# A minibinder against a polymer-forming cytoskeletal protein

The target was a polymer-forming cytoskeletal protein from Phycisphaerae.

Target sequence: MADNATNQEFPTVLGPDASFKGELTFEKGMRLMGKLEGKITTPGRIHVTKEAKMSADVEAGAIIVEGDVQGNLSATDRIELKNSARYEGDLRASKLVVDEGAVFSGHVTVGPDAVKNAPKIPPQDFNKQKAPQNQPNQPQGQK

Starting binder: GYLTLAALMRRLQRQLEALRRLPNGREIREEYIVVDKDGREYIARLHAEADGRNLTLDVFPRPPQ

Folding the sequences together gives this model.
């Protein structure tokens, strides 16, 4: 009945009625079933379940998405967008797995250099950088 | 055609693997219409480096007509 392997893989749990704002770190794994806003830093794994809503910048070893996610995701190993995932934002990973049914919009970088130490653009270079606003004014890139 | 995002990603992974094994000096720049499970259309713009190491992809909703 109980699954001990699941507890060892995701010992940190935010349940479906939880709401968290802030910065969170853990070593092994987290299962998010509720709402989280802020920042996550871990060498381990995060599982965003179907019920979860996450608005956060995440640096992780691996990220498994089944729920609603907005923000910048960075995973040194892989990101998986499962069948029920809805994701919007900038995603960087060595590998990206996208299951049928996943919904995604935003920018993706995949490969061994995707999660390099230096950002592609320095923090707020006025020249080309605009803070992401909740406003897609450019329906398509014009040449 | 109307690929799903999942189907497009599988196709791109195969192309990148081939390019890494047999580089031809050509980057890949392509644009696709992809659909989600609800029939919503997105534009997927992709760029792969000539050595096949890295892929960038922009996916955004297709404008209404």
């Amino acid at each position: 009945m109980a699954d001990n392997a699941t507890n060892q893989e995701f010992p940190t749990v935010l349940g479906p009625d939880a709401s968290f704002k802030g910065e969170l770190t853990f070593e092994k794994g987290m299962r998010l079933m509720g709402k989280l806003e802020g920042k996550i830093t871990t060498p381990g794994r995060i599982h965003v379940t179907k019920e979860a809503k996450m608005s956060a910048d995440v640096e992780a070893g691996a990220i498994i998405v089944e729920g609603d996610v907005q923000g910048n995701l960075s995973a040194t190993d892989r990101i998986e967008l499962k069948n029920s995932a809805r994701y919007e934002g900038d995603l960087r990973a060595s590998k990206l797995v996208v299951d049928e049914g996943a919904v995604f919009s935003g920018h993706v970088t995949v490969g061994p250099d995707a999660v390099k130490n230096a950002p592609k653009i320095p923090p707020q270079d006025f020249n080309k950088q605009k803070a992401p606003q909740n406003q897609p004014n450019q329906p398509q890139g014009q040449k | 055609g109307y690929l799903t995002l999942a189907a497009l990603m599988r196709r791109l992974q195969r192309q990148l693997e081939a390019l890494r094994r047999l580089p031809n000096g050509r980057e890949i720049r392509e644009e696709y219409i992809v659909v989600d499970k609800d029939g919503r259309e997105y534009i997927a713009r992709l760029h792969a480096e000539a050595d096949g190491r890295n892929l960038t992809l922009d996916v955004f909703p297709r404008p209404p007509q």

All structures and outcomes here were computed predictions, unconfirmed by experiment.

## The second strand and the N-terminal loop

Trial 1 made the edit Y42L in the binder's second strand, where Y42 had grazed target V103, F104 and S105. Given this edit, binding was expected to diminish, and the starting design remained the running best. L42 brushed only target F104, and the pose shifted. Leucine probably covered this stretch less well than the broad tyrosine ring.

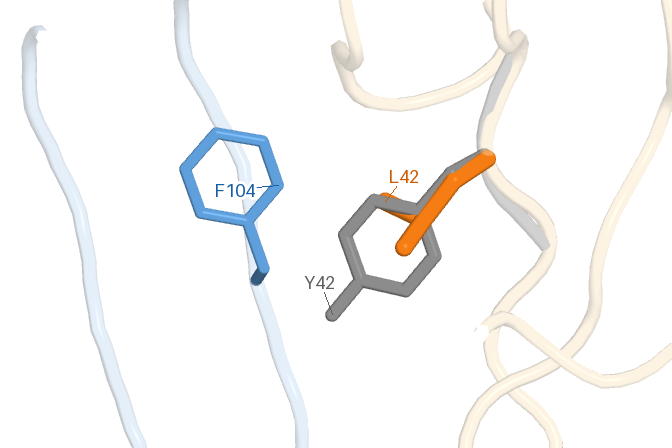
Y42L near target F104, with the old binder laid onto the new pose, the old side chain gray, the new one orange and the target residue blue. Dashes in these pictures mark polar contacts in a single prediction; the text follows the consensus of the predictions, so the two can differ.

Trial 2 introduced T4N in the binder's N-terminal loop, where T4 had hydrogen-bonded to target E100. The edit was predicted to be unfavorable for binding and was dropped. In a shifted pose, N4 hardly met E100. Although asparagine can also donate hydrogen bonds, its amide may have been less well placed than the threonine hydroxyl.

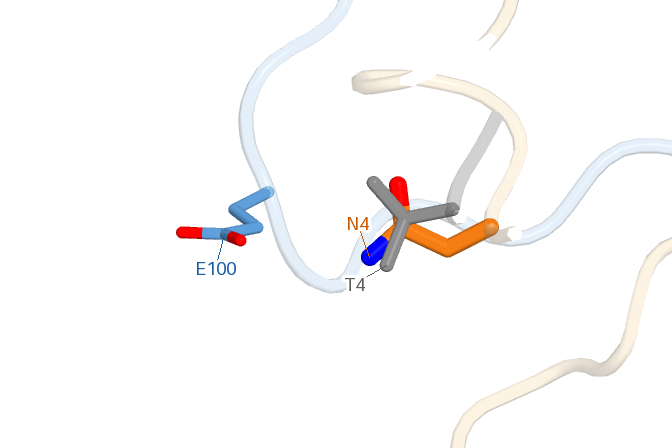
T4N beside target E100.

## The third strand and the loop before it

Trial 3 combined Y42W with V59L. Binder Y42 had skimmed target V103 to S105, while V59, in the third strand, had packed against target F104 and S105 and shared a backbone hydrogen bond with G106. In the predictions, the pair appeared to compromise binding severely, and it was discarded. No reliable pose emerged. Two larger side chains may have crowded the same stretch of target, though neither could be blamed alone.

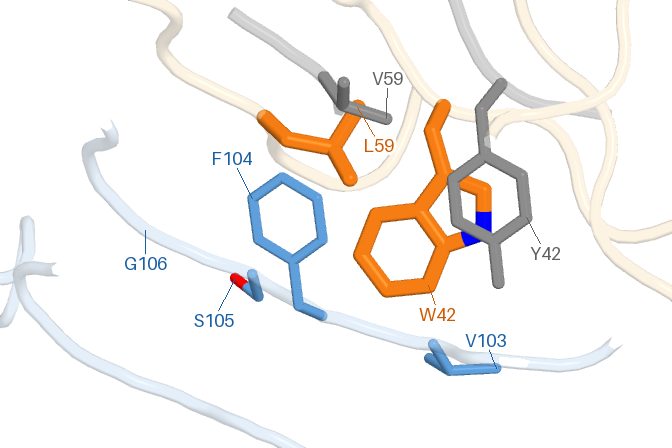
V59L and Y42W with target V103 to G106.

Trial 4 paired R53L with D58N. Binder R53, in a loop, had rested on target P112 and formed a salt bridge with D113; binder D58 had packed against and hydrogen-bonded to target H107. Given these edits, weaker binding was expected, and neither was kept. The pose shifted, with L53 and N58 retaining the packing but losing both polar interactions. Either loss could have contributed.

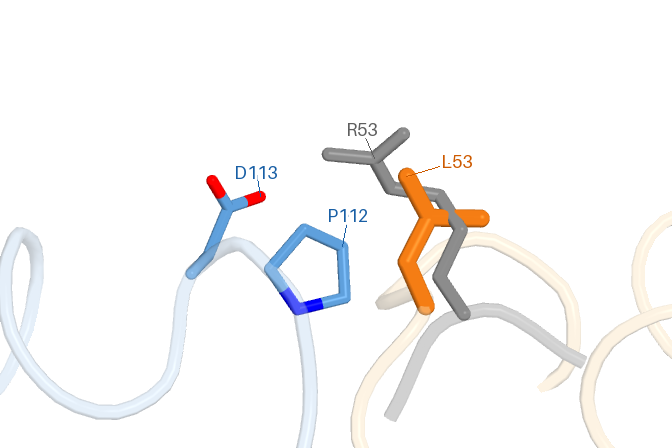
R53L beside target P112 and D113.

Trial 5 made L16M in the binder's helix and N54E in the loop before the third strand. L16 had lacked a steady target contact, whereas N54 had lain against target D113, hydrogen-bonding to its side chain and backbone. The pair was computed to be favorable for binding and entered the running best. E54 packed against target T109, and M16 grazed V110 and G111. In the shifted pose, binder Q13 hydrogen-bonded to the backbone of target L96, and binder R20 met target P112. This seating may have outweighed the lost bonds, but the credit could not be divided between the edits.

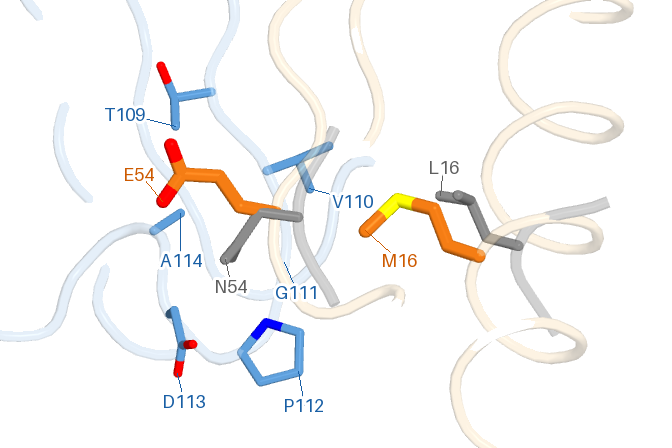
N54E and L16M with target T109 to A114.

## The paired strands and their surroundings

Trial 6 introduced A48I in the binder's second strand, where alanine had made no lasting target contact. In the modelling, the edit appeared to boost binding, and it was carried forward. I48 made no lasting target contact either. Binder D51 no longer sat near the like-charged target D113, but binder R20 lost target P112 and binder R53 lost a backbone bond to D113. These contacts gave no clear explanation; isoleucine, which suits strands, may have steadied the binder's fold.

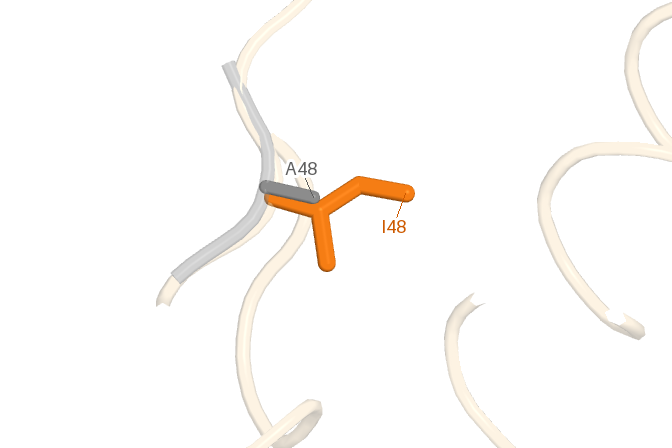
A48I, with the old binder laid onto the new pose and no target residue close enough to draw.

Trial 7 combined R11M with L55R. Binder R11, on the helix, had no steady target partner, and L55, in the third strand, had shared a backbone hydrogen bond with target V110. Given both edits, binding was expected to fall sharply, so the running best stood. The variant could not be placed with confidence. A charge beside hydrophobic V110 was a plausible cause, although R11M could not be excluded.

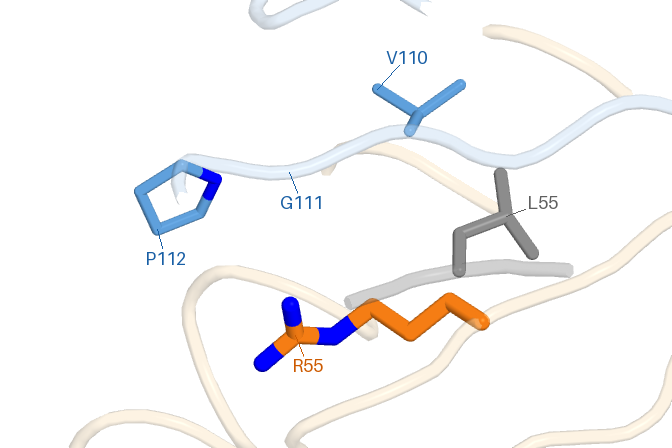
L55R with target V110, G111 and P112.

Trial 8 made L3M in the binder's N-terminal loop, where L3 had not consistently touched the target. The edit was predicted to be roughly neutral for binding and was not adopted. M3 likewise found no steady partner, although contacts changed around target D113. The position probably contributed little to recognition.

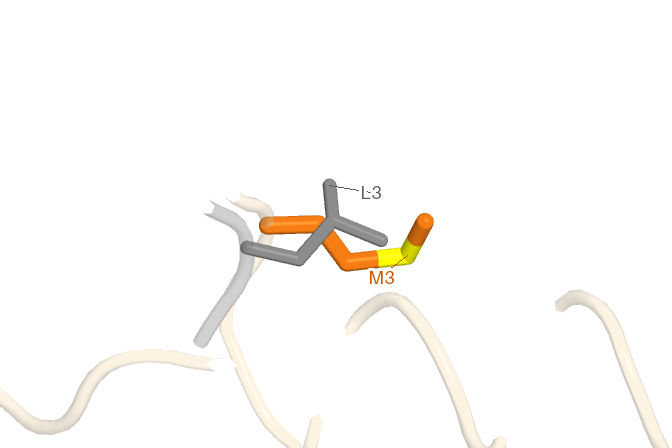
L3M, with no target residue near enough to show.

Trial 9 joined the reversion E54N to V59L. Binder E54 had leaned on target T109, and V59 on target F104 and S105. The computed result was a large loss of binding, and both edits were set aside. N54 recovered its bonds to target D113, while L59 kept F104 and the backbone bond to G106 but lost S105. Leucine may have fitted less well than compact valine, although the reversion could have shared the cost.

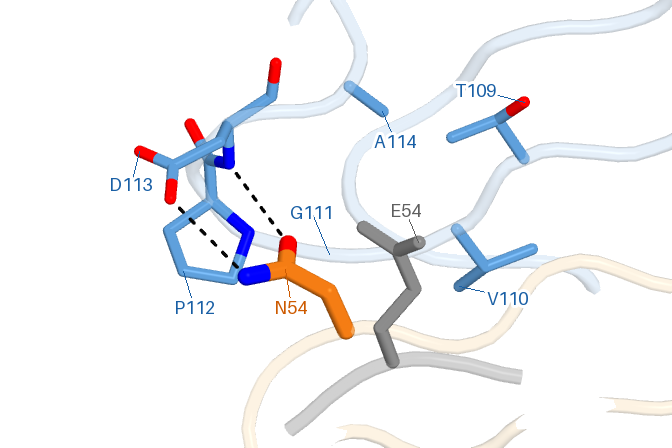
E54N with target T109 to A114.

Trial 10 combined Y42L and L55R. In the running best, binder Y42 had rested against target S105, and the L55 backbone had paired with target V110. Given this combination, much weaker binding was expected, and it went no further. No dependable pose was found. Y42L had already been unfavorable alone, and a second unplaced variant containing L55R added to the suspicion that arginine disturbed the strand pairing.

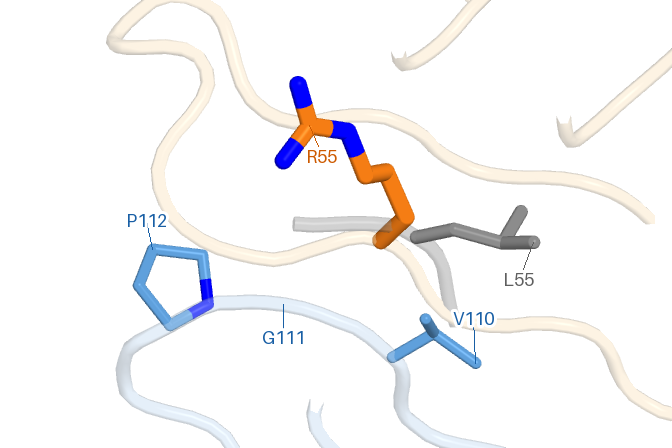
L55R near target V110 to P112.

## The patch around target F104

Trial 11 made L5M in the binder's helix and L46V in its second strand. L5 had packed against target V98 and F104; L46 had no regular target contact. The pair was predicted to be favorable for binding and joined the running best. M5 retained F104, and V46 still lacked a steady target partner. Binder L55 gained packing against target V110 and binder L57 against F104, while binder T56 lost target T109. Flexible methionine or smaller valine may have let the hydrophobic surfaces settle together, but neither was tested alone.

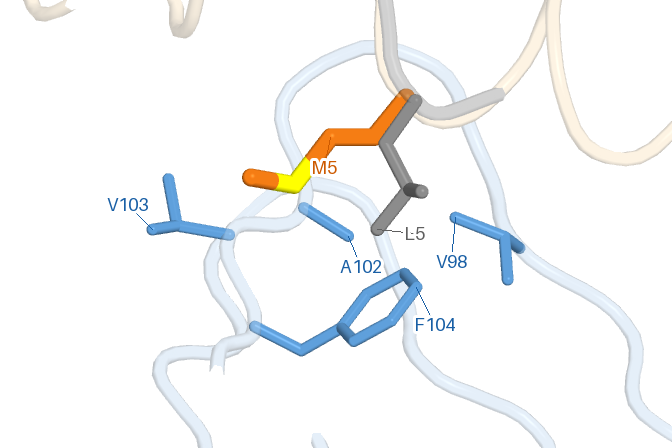
L5M with target V98, A102, V103 and F104.

Trial 12 introduced V59F alone, replacing the binder valine that lay against target F104 and S105. In the predictions, the edit appeared to compromise binding greatly, and it was rejected. F59 kept F104 and the backbone bond to target G106 but lost S105. The pose shifted, and binder D36 lost its packing against target V103. The ring was probably too bulky for a site that suited valine.

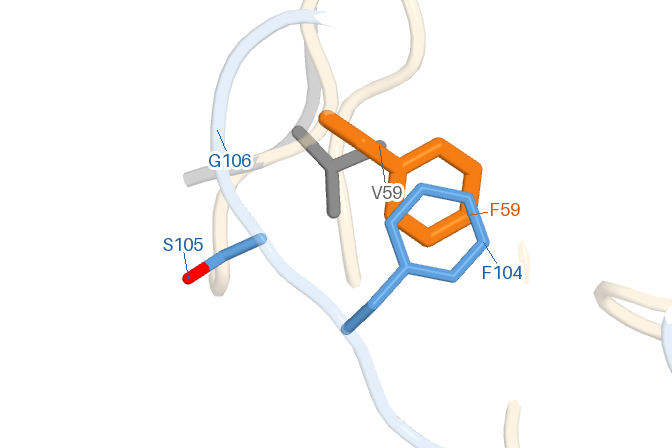
V59F with target F104, S105 and G106.

Trial 13 coupled M5A with V59F. Both original binder residues had touched target F104, and V59 also S105. Given the two edits, binding was expected to be greatly diminished, and neither was retained. A5 only brushed target V98 and F104, and F59 again lost S105 in a shifted pose. Any room freed by alanine apparently did not compensate for the ring.

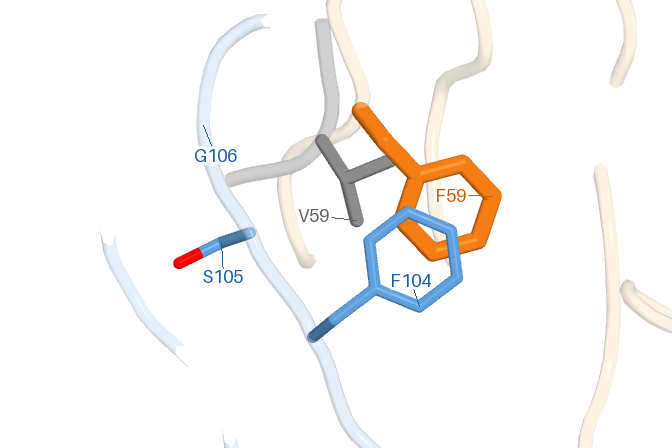
V59F beside target F104 to G106.

Trial 14 combined E54T and V59S, at binder positions that had packed against target T109 and against F104 and S105, respectively. The pair was computed to be highly unfavorable for binding and was dropped. T54 merely grazed target T109 and V110. S59 kept its F104 and G106 contacts and added hydrogen bonds to the F104 backbone and to S105, yet no longer packed against S105. Polar bonds seemed a poor substitute for valine's fit, though E54T may also have mattered.

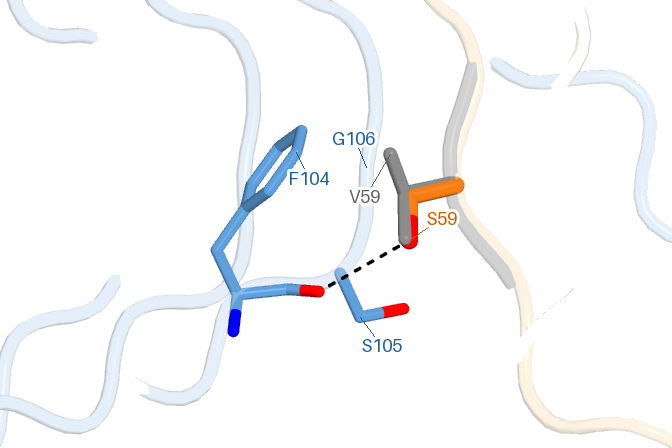
V59S with target F104 to G106, the old binder laid onto the new pose.

## The charged flanks and target V110

Trial 15 made K37M and E54R in two binder loops. K37 had sat near the like-charged target R86, and E54 against target T109. In the modelling, the pair appeared to weaken binding severely, and the running best was unchanged. The pose was too uncertain to supply contacts. Since removing a repulsion would ordinarily help, the charge reversal at binder position 54 was a reasonable but unproven suspect.

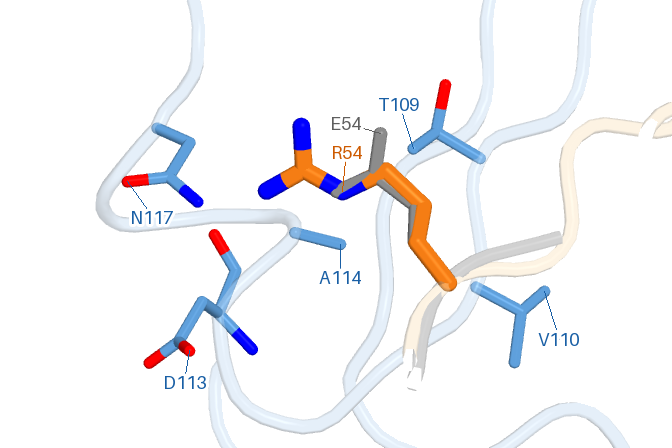
E54R with target T109, V110, D113, A114 and N117, the variant laid onto the earlier design's pose.

Trial 16 paired R53L with L55F. Binder R53 had contacted target P112 and formed a salt bridge with D113, while L55 had both packed against and backbone-bonded to target V110. Given these edits, far weaker binding was expected, and they were discarded. L53 kept only P112. F55 preserved both V110 contacts, but the pose shifted and binder A6 lost target V98 and D99. The missing salt bridge, the larger ring or both may have been responsible.

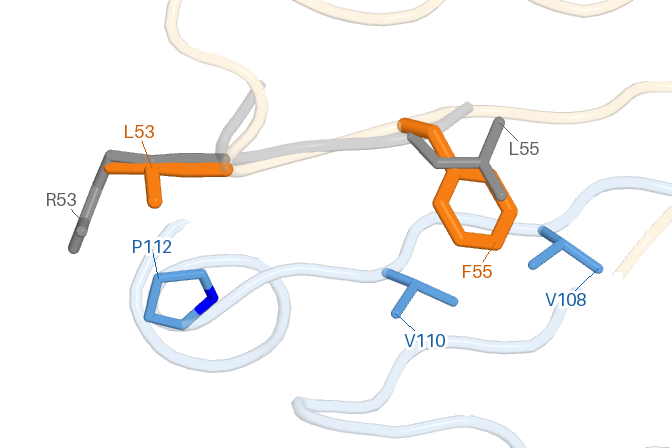
L55F and R53L with target V108, V110 and P112, the old binder laid onto the new pose.

Trial 17 combined R10Q with L55V. Binder R10, on the helix, had formed a salt bridge with target E100, and L55 had lain against target V110. The pair was predicted to be about neutral for binding and was not carried forward. Q10 had no steady target contact, V55 kept both V110 contacts, and binder L57 lost target F104. Unless the edits offset each other, this salt bridge seemed dispensable and valine adequate.

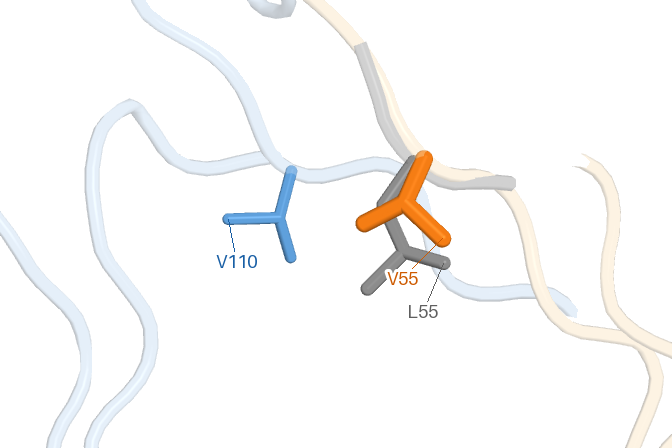
L55V beside target V110.

## The interface as a whole

The best design overall came from trial 11 and carried L5M, L16M, L46V, A48I and N54E. It was predicted to bind far better than the start, with a confidently modelled interface.

Final binder: GYLTMAALMRRLQRQMEALRRLPNGREIREEYIVVDKDGREYIARVHIEADGRELTLDVFPRPPQ

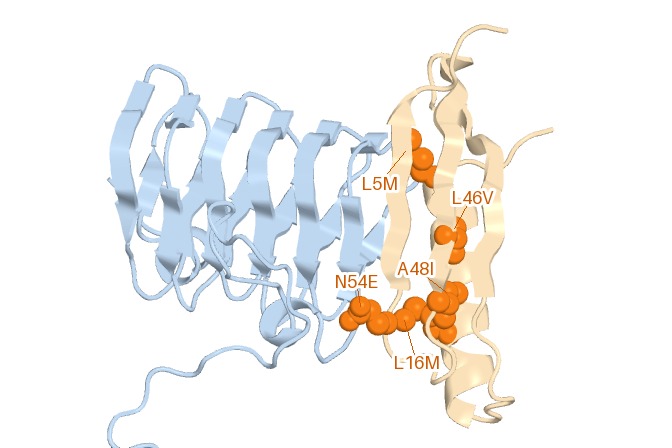
The final complex, with the target pale blue, the binder pale orange and side chains that differ from the start as orange spheres.

The predictions favored a binder strand whose L55, L57 and V59 paired through backbone hydrogen bonds with target V110, V108 and G106. Position 59 appeared to need compact valine, while position 55 accepted leucine or valine. On the helix, nonpolar M5, A6 and M9 covered target L96, V98 and F104, and Q13 bonded to the L96 backbone. The favored binder also kept T4 bonded to target E100, tyrosine at 42, R53 paired with target D113, E54 against target T109 and D58 bonded to target H107, with isoleucine at 48 away from the interface.

The predictions disfavored T4N, Y42L and especially V59F as single edits. Leucine or serine at binder position 59, arginine or phenylalanine at 55, leucine at 53 and arginine at 54 also looked worth avoiding, though each was seen only alongside another edit.